The target is a bacterial cupin domain-containing protein.

Target sequence: MEARDIIKKLRLKPLEPEGGYFREIFRSEIEIDARQIRPEYDGMRALFTVIYYLITEDTSSAPHRLLSDEIWFFHTGDPVELLIASPQNKTRRIILGEDILDGQKFQAHIPAGWTQSARLFAVKRGFALVSTVVMPGFEEKDFSLVK

Starting binder sequence: QPLSAETRRENIKAARFIKLILEVFQDILEDEDNEGDPDEEMEYMVESLESLAAAYPQFAAFLDQQIPKVIEALKEKRARQ

Backbone model:
Amino acid sequence: MEARDIIKKLRLKPLEPEGGYFREIFRSEIEIDARQIRPEYDGMRALFTVIYYLITEDTSSAPHRLLSDEIWFFHTGDPVELLIASPQNKTRRIILGEDILDGQKFQAHIPAGWTQSARLFAVKRGFALVSTVVMPGFEEKDFSLVK
Amino acid sequence: QPLSAETRRENIKAARFIKLILEVFQDILEDEDNEGDPDEEMEYMVESLESLAAAYPQFAAFLDQQIPKVIEALKEKRARQ
């Protein structure tokens, strides 16, 4: 199974400017006034959104921030190196993958407002497939690249 | 004017990215057993190309040329049903 088979089967689209491929699987029909959670939101958001996300050897998740919390769920492929940093620049490195005996994780939480980036780690298959959940649900205005 | 090494590496990565998505489109077009919704298939291909053209202006002319090609190819596939 190769990256292009997954992209075809799941109809994954390019995700720009972040990088990689994605498809929104679910957007909650329940909406909330996200200003009640944080004043930075401009109004209503879906309660949560879920995507498939695919990183390939020629792509990565570029450094960025979201206003919302995000959880990554590893499904299959090469392990993923996820780098996150608090607003005070305290950094953490998480390896998502199947080798739990070697400290890899199936899940990682990225707190709201933290910087995040991701890339394949120890490339053998040339891809990694994850799901991510964003709460409150994703809107483009909640996303910013980090320079 | 010569391109920087960094710019050349970025162009190579972008070209591979574009090539991969075009190969996926060809696989879909050649798959006669695919019974996906034709309007959703067209939207998928066109939106993918538009997103890439916006992200990679150096390839935008090439990517824009692919849009009418994928539309025509999908119409021809539908006609064969």
């Amino acid at each position: 199974m190769e990256a292009r088979d997954i992209i075809k089967k799941l109809r994954l689209k390019p995700l720009e400017p972040e990088g990689g491929y994605f498809r929104e699987i679910f957007r909650s029909e329940i909406e909330i006034d996200a200003r009640q959670i944080r004043p930075e939101y401009d109004g209503m958001r879906a309660l949560f959104t879920v995507i498939y996300y695919l990183i390939t050897e020629d792509t990565s998740s570029a450094p960025h921030r979201l206003l919302s919390d995000e959880i990554w769920f590893f499904h299959t492929g090469d392990p993923v190196e996820l780098l996150i940093a608090s607003p005070q620049n305290k950094t953490r490195r998480i390896i998502l993958g199947e080798d739990i005996l070697d400290g890899q994780k199936f899940q990682a939480h990225i707190p709201a407002g933290w910087t995040q980036s991701a890339r394949l780690f120890a490339v053998k298959r040339g891809f990694a497939l994850v799901s991510t959940v964003v709460m409150p649900g994703f809107e483009e205005k909640d996303f910013s690249l980090v320079k | 004017q010569p391109l920087s090494a960094e710019t050349r590496r970025e162009n190579i990565k972008a070209a591979r990215f574009i090539k991969l998505i075009l190969e996926v489109f060809q696989d879909i077009l050649e798959d006669e057993d695919n019974e996906g919704d034709p309007d959703e298939e067209m939207e998928y291909m066109v939106e993918s190309l538009e997103s890439l053209a916006a992200a990679y202006p150096q390839f935008a002319a090439f990517l824009d040329q692919q849009i009418p090609k994928v539309i025509e190819a999908l119409k021809e596939k539908r006609a064969r049903q």

Nothing here has been tested in an assay: all structures and effects on binding are a model's predictions.

Binder E41, in helix 2, forms a salt bridge with target R11. If E41Q were the only difference from the starting design, would predicted binding remain the same?

No, it would decrease. Q41 makes no steady contact with the target, probably because a neutral amide lacks the charge that holds the arginine. The start remains the working design.

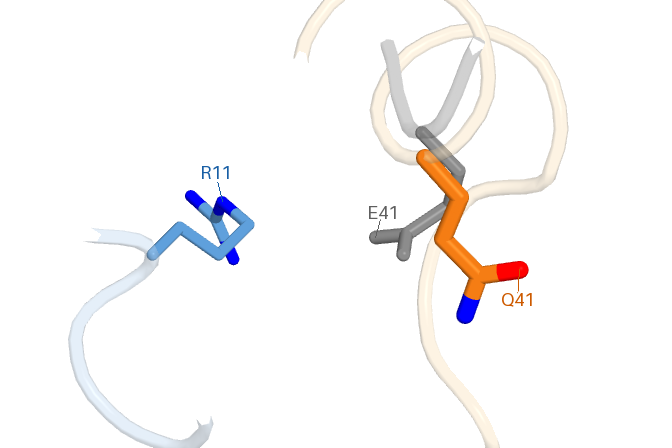
E41Q beside target R11, with the old side chain gray, the new one orange and target residues blue. Each close-up shows one of several predicted models, with close polar atoms joined by dashes; only those that persist from model to model count as bonds in the text.

Binder V24, in helix 1, rests against I7 and K8 of a target helix. What's the likely effect of V24D?

Likely a large loss in binding, and the variant is dropped. The model cannot place it reliably. Burying a carboxylate against the hydrocarbon of I7 is probably costly.

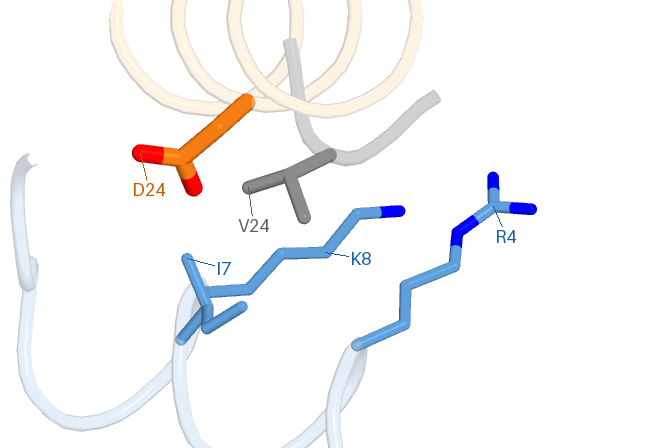
V24D with target R4, I7 and K8.

Binder D27, in helix 1, pairs with target R4 and touches K8, while D31, in the following loop, pairs with K8. What happens to predicted affinity when D27E/D31Y is introduced?

It falls sharply, so neither mutation is kept. No convincing complex emerges. Tyrosine removes a negative charge and glutamate shifts another outward, and either could upset the pairing.

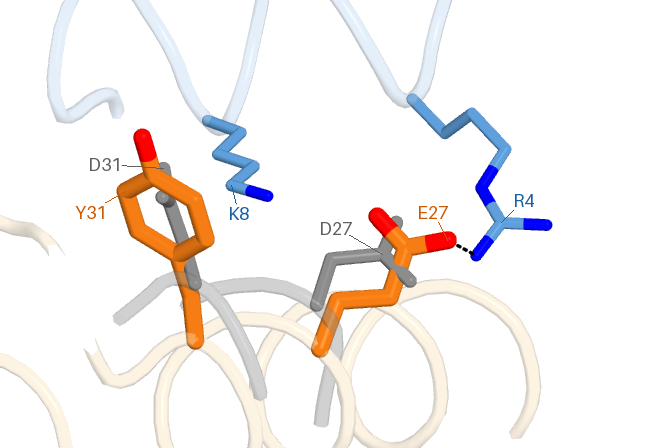
D27E/D31Y with target R4 and K8.

Binder L52, in helix 2, lies against target P14. If L52F were the only change, would modelled binding remain the same?

No, it would increase greatly, and this variant becomes the working design. F52 still meets P14, while binder F17 gains contact with target G20 and a backbone hydrogen bond to target Y21. Aromatic rings stack well on proline, and here the larger side chain may also help seat F17.

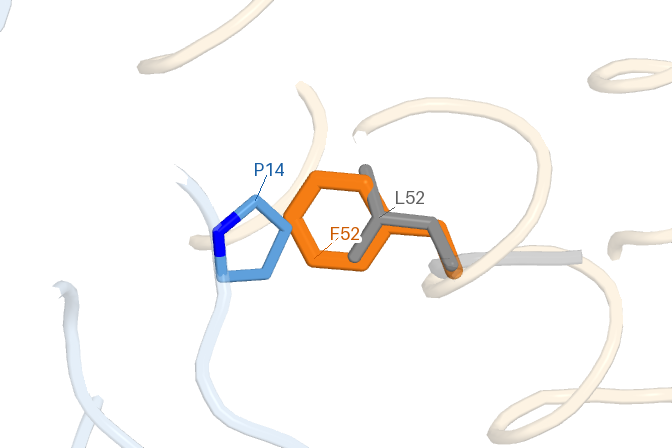
L52F against target P14.

In the binder's loops, N34 hydrogen-bonds to target R11 and Y56 leans on target E16. What's the likely effect of N34D/Y56H?

Likely a gain in binding, and both mutations join the working design. D34 forms a salt bridge with R11, and H56 hydrogen-bonds to E16. Both suit their charged partners, so either may be responsible.

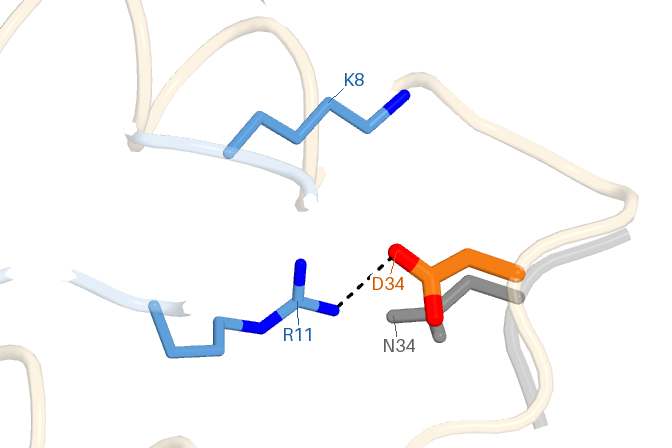
N34D with target K8 and R11.

In binder helix 2, Y44 covers target R11, L12 and K13 and hydrogen-bonds to the L12 backbone, while A55 touches target E16. What happens to computed affinity with Y44R/A55R?

It falls steeply, and the pair is discarded. The binder's position becomes uncertain. R44 would put positive charge between R11 and K13, a plausible cause, though the bulk of R55 could also interfere.

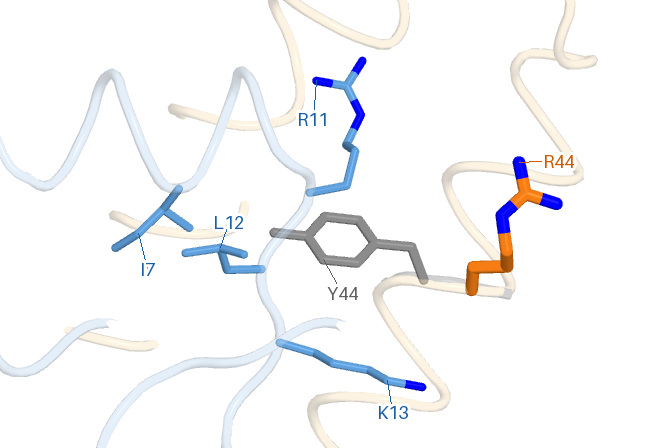
Y44R, laid onto the working design's pose, with target I7, R11, L12 and K13.

Binder V24 now touches target R4, I7 and K8, and binder E41 still pairs with target R11. If V24P/E41Y were the only difference from the working design, would predicted binding remain the same?

No, it would decrease greatly, and the variant is set aside. It has no dependable binding mode. Proline may distort helix 1, and tyrosine cannot replace the salt bridge.

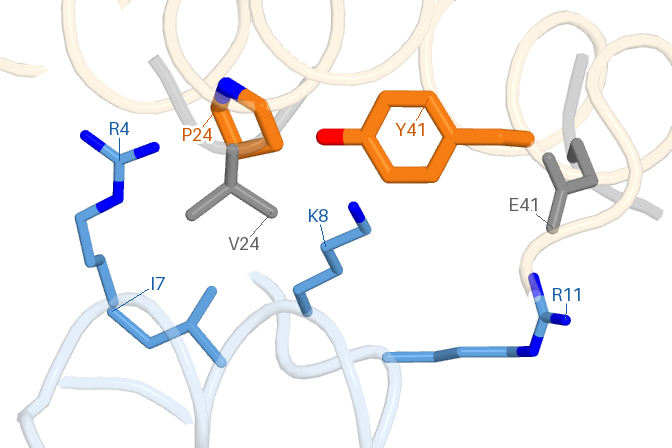
V24P/E41Y with target R4, I7, K8 and R11.

Binder Y44 spans target R11 to K13 and has its hydrogen bond to the L12 backbone. What's the likely effect of Y44F?

Likely a loss in binding, so tyrosine stays. F44 touches the same three residues, but the hydrogen bond disappears, as does binder I28's contact with R11. The hydroxyl appears to anchor the ring to the target's main chain.

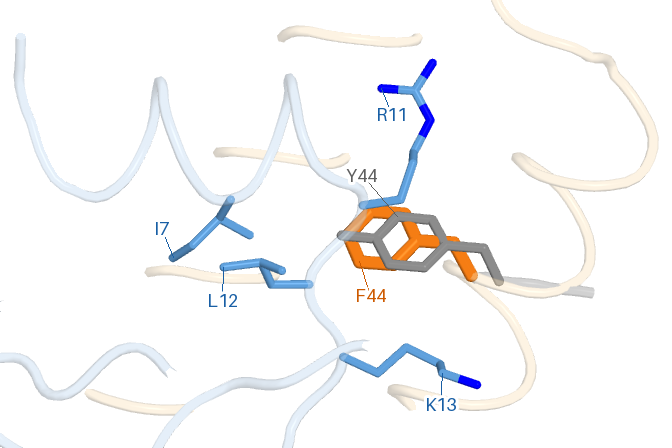
Y44F with target I7, R11, L12 and K13.

Binder L20, in helix 1, nestles against target R4, I7 and Y21, while binder Y44 lies along target R11 to K13. What happens to predicted affinity when L20F/Y44E is introduced?

It drops a long way, and neither mutation is retained. The model settles on no clear arrangement. Phenylalanine may crowd the leucine's site, and glutamate gives up the tyrosine's broad surface despite the positive charges nearby.

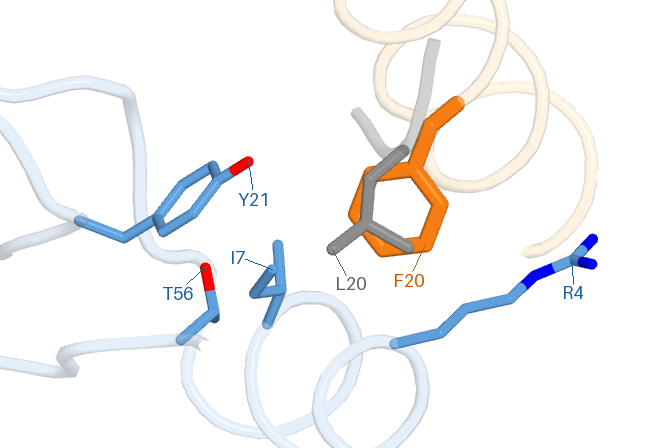
L20F with target R4, I7, Y21 and T56.

Binder V24 sits against target R4, I7 and K8, and binder D27 pairs with R4. If V24S/D27Q were the only difference, would computed binding remain the same?

No, it would decrease sharply, so the working design stands. The complex cannot be modelled with confidence. Nonpolar contact and a charge pair are removed together, and both losses may matter.

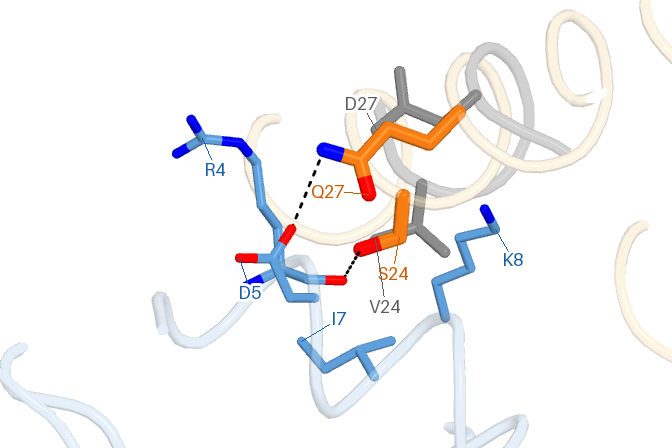
V24S/D27Q with target R4, D5, I7 and K8.

In binder helix 1, R16 lies against target D58 in a salt bridge, and F17 touches target P14, E16, G20, Y21 and T59, with a backbone hydrogen bond to Y21. Binder S48, in helix 2, touches P14. What's the likely effect of R16K/F17Y/S48D?

Likely a large loss in binding, and all three are dropped. K16 keeps the salt bridge but not the packing. Y17 hydrogen-bonds to the G20 backbone but loses E16 and the bond to Y21. D48 shifts to target K13, while binder I21 picks up P14. A charge near that proline may be unwelcome, but no single cause is isolated.

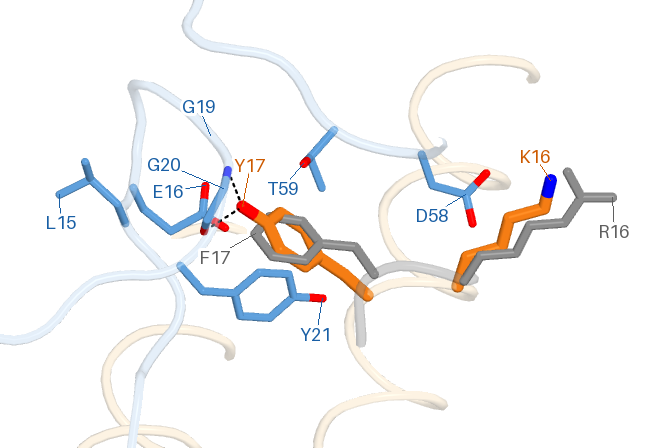
R16K/F17Y with target L15, E16, G19, G20, Y21, D58 and T59.

Binder V24 fills the space beside target R4, I7 and K8. What happens to modelled affinity when V24A is introduced alone?

It falls heavily, so valine stays. No trustworthy pose is found. In this particular design, the two lost methyl groups seem necessary to seat helix 1.

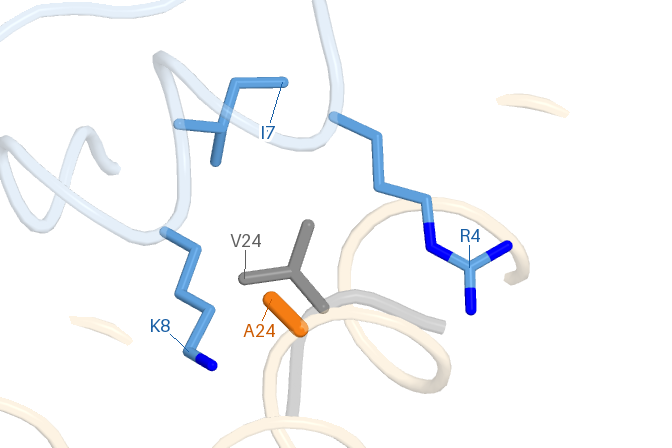
V24A, laid onto the working design's pose, with target R4, I7 and K8.

Binder F17 meets target P14, E16, G20, Y21 and T59, binder F52 rests on P14, and binder H56 hydrogen-bonds to E16. If F17Y/F52L/H56Y were the only difference, would predicted binding remain the same?

Yes, roughly, and the working design is unchanged. Y17 keeps the old contacts and adds hydrogen bonds to target E16 and the backbones of L15 and G20. L52 still touches P14, and Y56 both bonds to E16 and leans on it. These additions may offset giving up F52, which helped earlier.

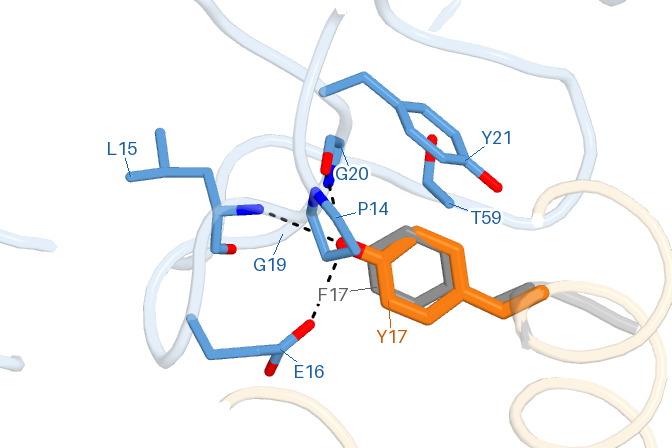
F17Y with target P14, L15, E16, G19, G20, Y21 and T59.

Binder I21, in helix 1, touches target Y21, binder E35 sits in a loop without steady target contact, and binder E41 pairs with target R11. What's the likely effect of I21T/E35K/E41D?

Likely a gain in binding, and the variant becomes the working design. T21 hydrogen-bonds to target Y21, D41 keeps the salt bridge, and K35 has no steady partner either. Binder F52 and H56 now pack against target E16, while binder L20 leaves R4. The new hydrogen bond is a plausible contributor, but the three mutations cannot be separated.

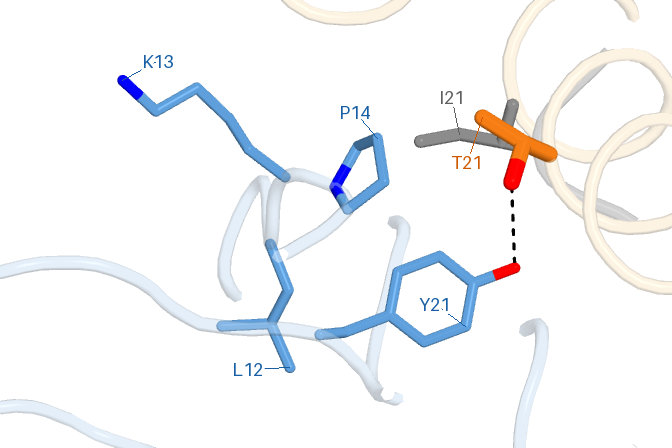
I21T with target L12, K13, P14 and Y21.

Binder F17 touches target P14, G20, Y21 and T59, binder T21 bonds to target Y21, and binder V24 meets target R4, I7 and K8. What happens to predicted affinity with F17N/T21Y/V24A?

It falls substantially, and the variant is discarded. N17 hydrogen-bonds to target Y21 and the D58 backbone but abandons P14. The binder's new Y21 reaches target I7, L12, K13, P14 and Y21, bonding to the L12 backbone, while A24 retains only I7. Binder D27 nears the like-charged target D5, and binder H56 loses its bond to target E16. Moving the ring from position 17 to 21 may shift the whole binder unfavorably.

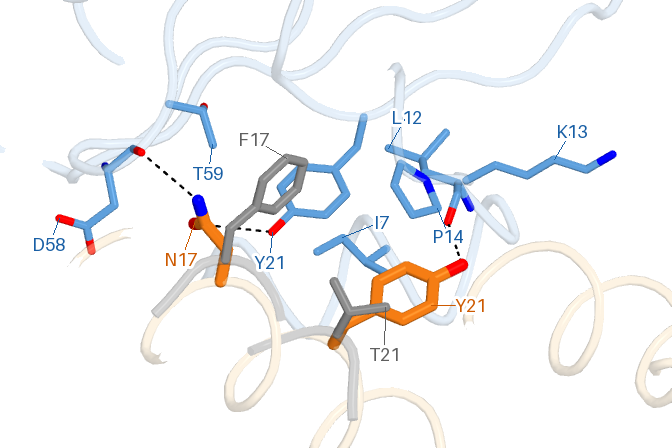
F17N/T21Y with target I7, L12, K13, P14, Y21, D58 and T59.

Binder S51, in helix 2, only grazes target P14 and E16. If S51T were the only change, would computed binding remain the same?

Yes, about the same, and serine is kept. T51 packs against E16 while binder F52 loses that contact, so the extra methyl group seems merely to trade one contact for another.

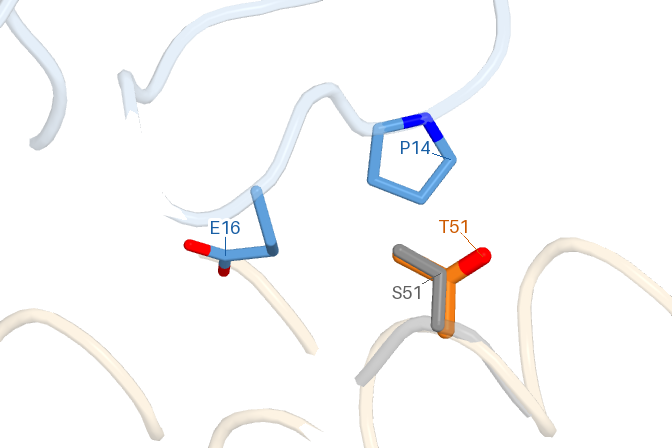
S51T with target P14 and E16.

Binder V24 contacts target R4, I7 and K8, and binder F52 contacts target P14 and E16. What's the likely effect of V24A/F52L?

Likely no real change, and the working design stays. A24 keeps R4 and I7, L52 keeps P14, and binder L20 gains target R4 and T56. Binder H56 stops packing on E16, and binder D27 nears target D5. The contacts do not fully explain this tolerance, since V24A alone was so damaging earlier. What positions 24 and 52 need apparently depends on the rest of the binder.

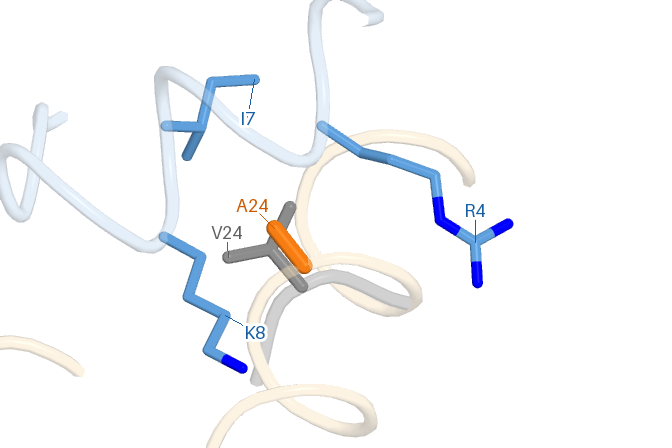
V24A with target R4, I7 and K8.

In the loop between the binder's helices, D31 pairs with target K8 and G36 brushes target R11. What happens to modelled affinity when D31E/G36R is introduced?

It falls, and neither mutation is kept. E31 preserves the salt bridge, and R36 only skims K8 and R11. Binder L20 gains target T56, but binder I28 and D34 both lose R11. An arginine in place of flexible glycine may repel R11 or reshape the loop, though E31 could also contribute.

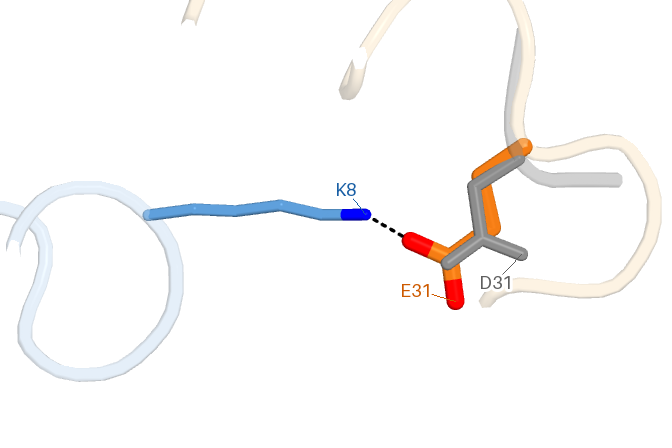
D31E with target K8.

The best design overall carries I21T/N34D/E35K/E41D/L52F/Y56H. It is predicted to bind far better than the start, with a confidently modelled interface.

Final binder sequence: QPLSAETRRENIKAARFIKLTLEVFQDILEDEDDKGDPDEDMEYMVESLESFAAAHPQFAAFLDQQIPKVIEALKEKRARQ

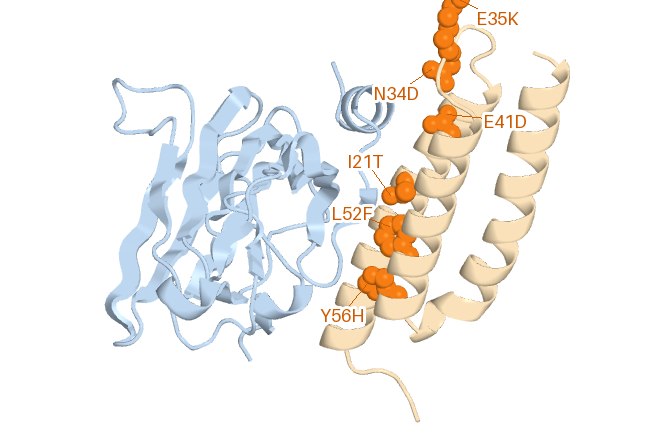
The final complex, with the target pale blue, the binder pale orange and side chains that differ from the start as orange spheres.

The predictions favor a binder that meets the target's positive residues with acids: E23 and D27 for target R4, D31 for K8, D34 and D41 for R11, and E47 for K13. Binder R16 supplies the opposite charge for target D58.

Among these charges, the models favor close nonpolar packing. Binder L20 and V24 cover target I7, I28 lies against target K8 and R11, and the rings of binder F17 and F52 meet target P14. Tyrosine at 17, alanine at 24 and leucine at 52 are tolerated only in certain combinations. Binder position 44 prefers tyrosine, whose ring spans target R11 to K13 and whose hydroxyl appears to hold the L12 backbone. Binder T21 and H56 add hydrogen bonds to target Y21 and E16, though neither is tested alone.

The predictions argue against neutralizing binder position 41, removing the hydroxyl at 44 or placing an acid at 24. Less certainly, because these mutations come in groups, they also discourage proline or serine at 24, a charged residue at 44, losing the ring at 17, and adding arginine near target R11.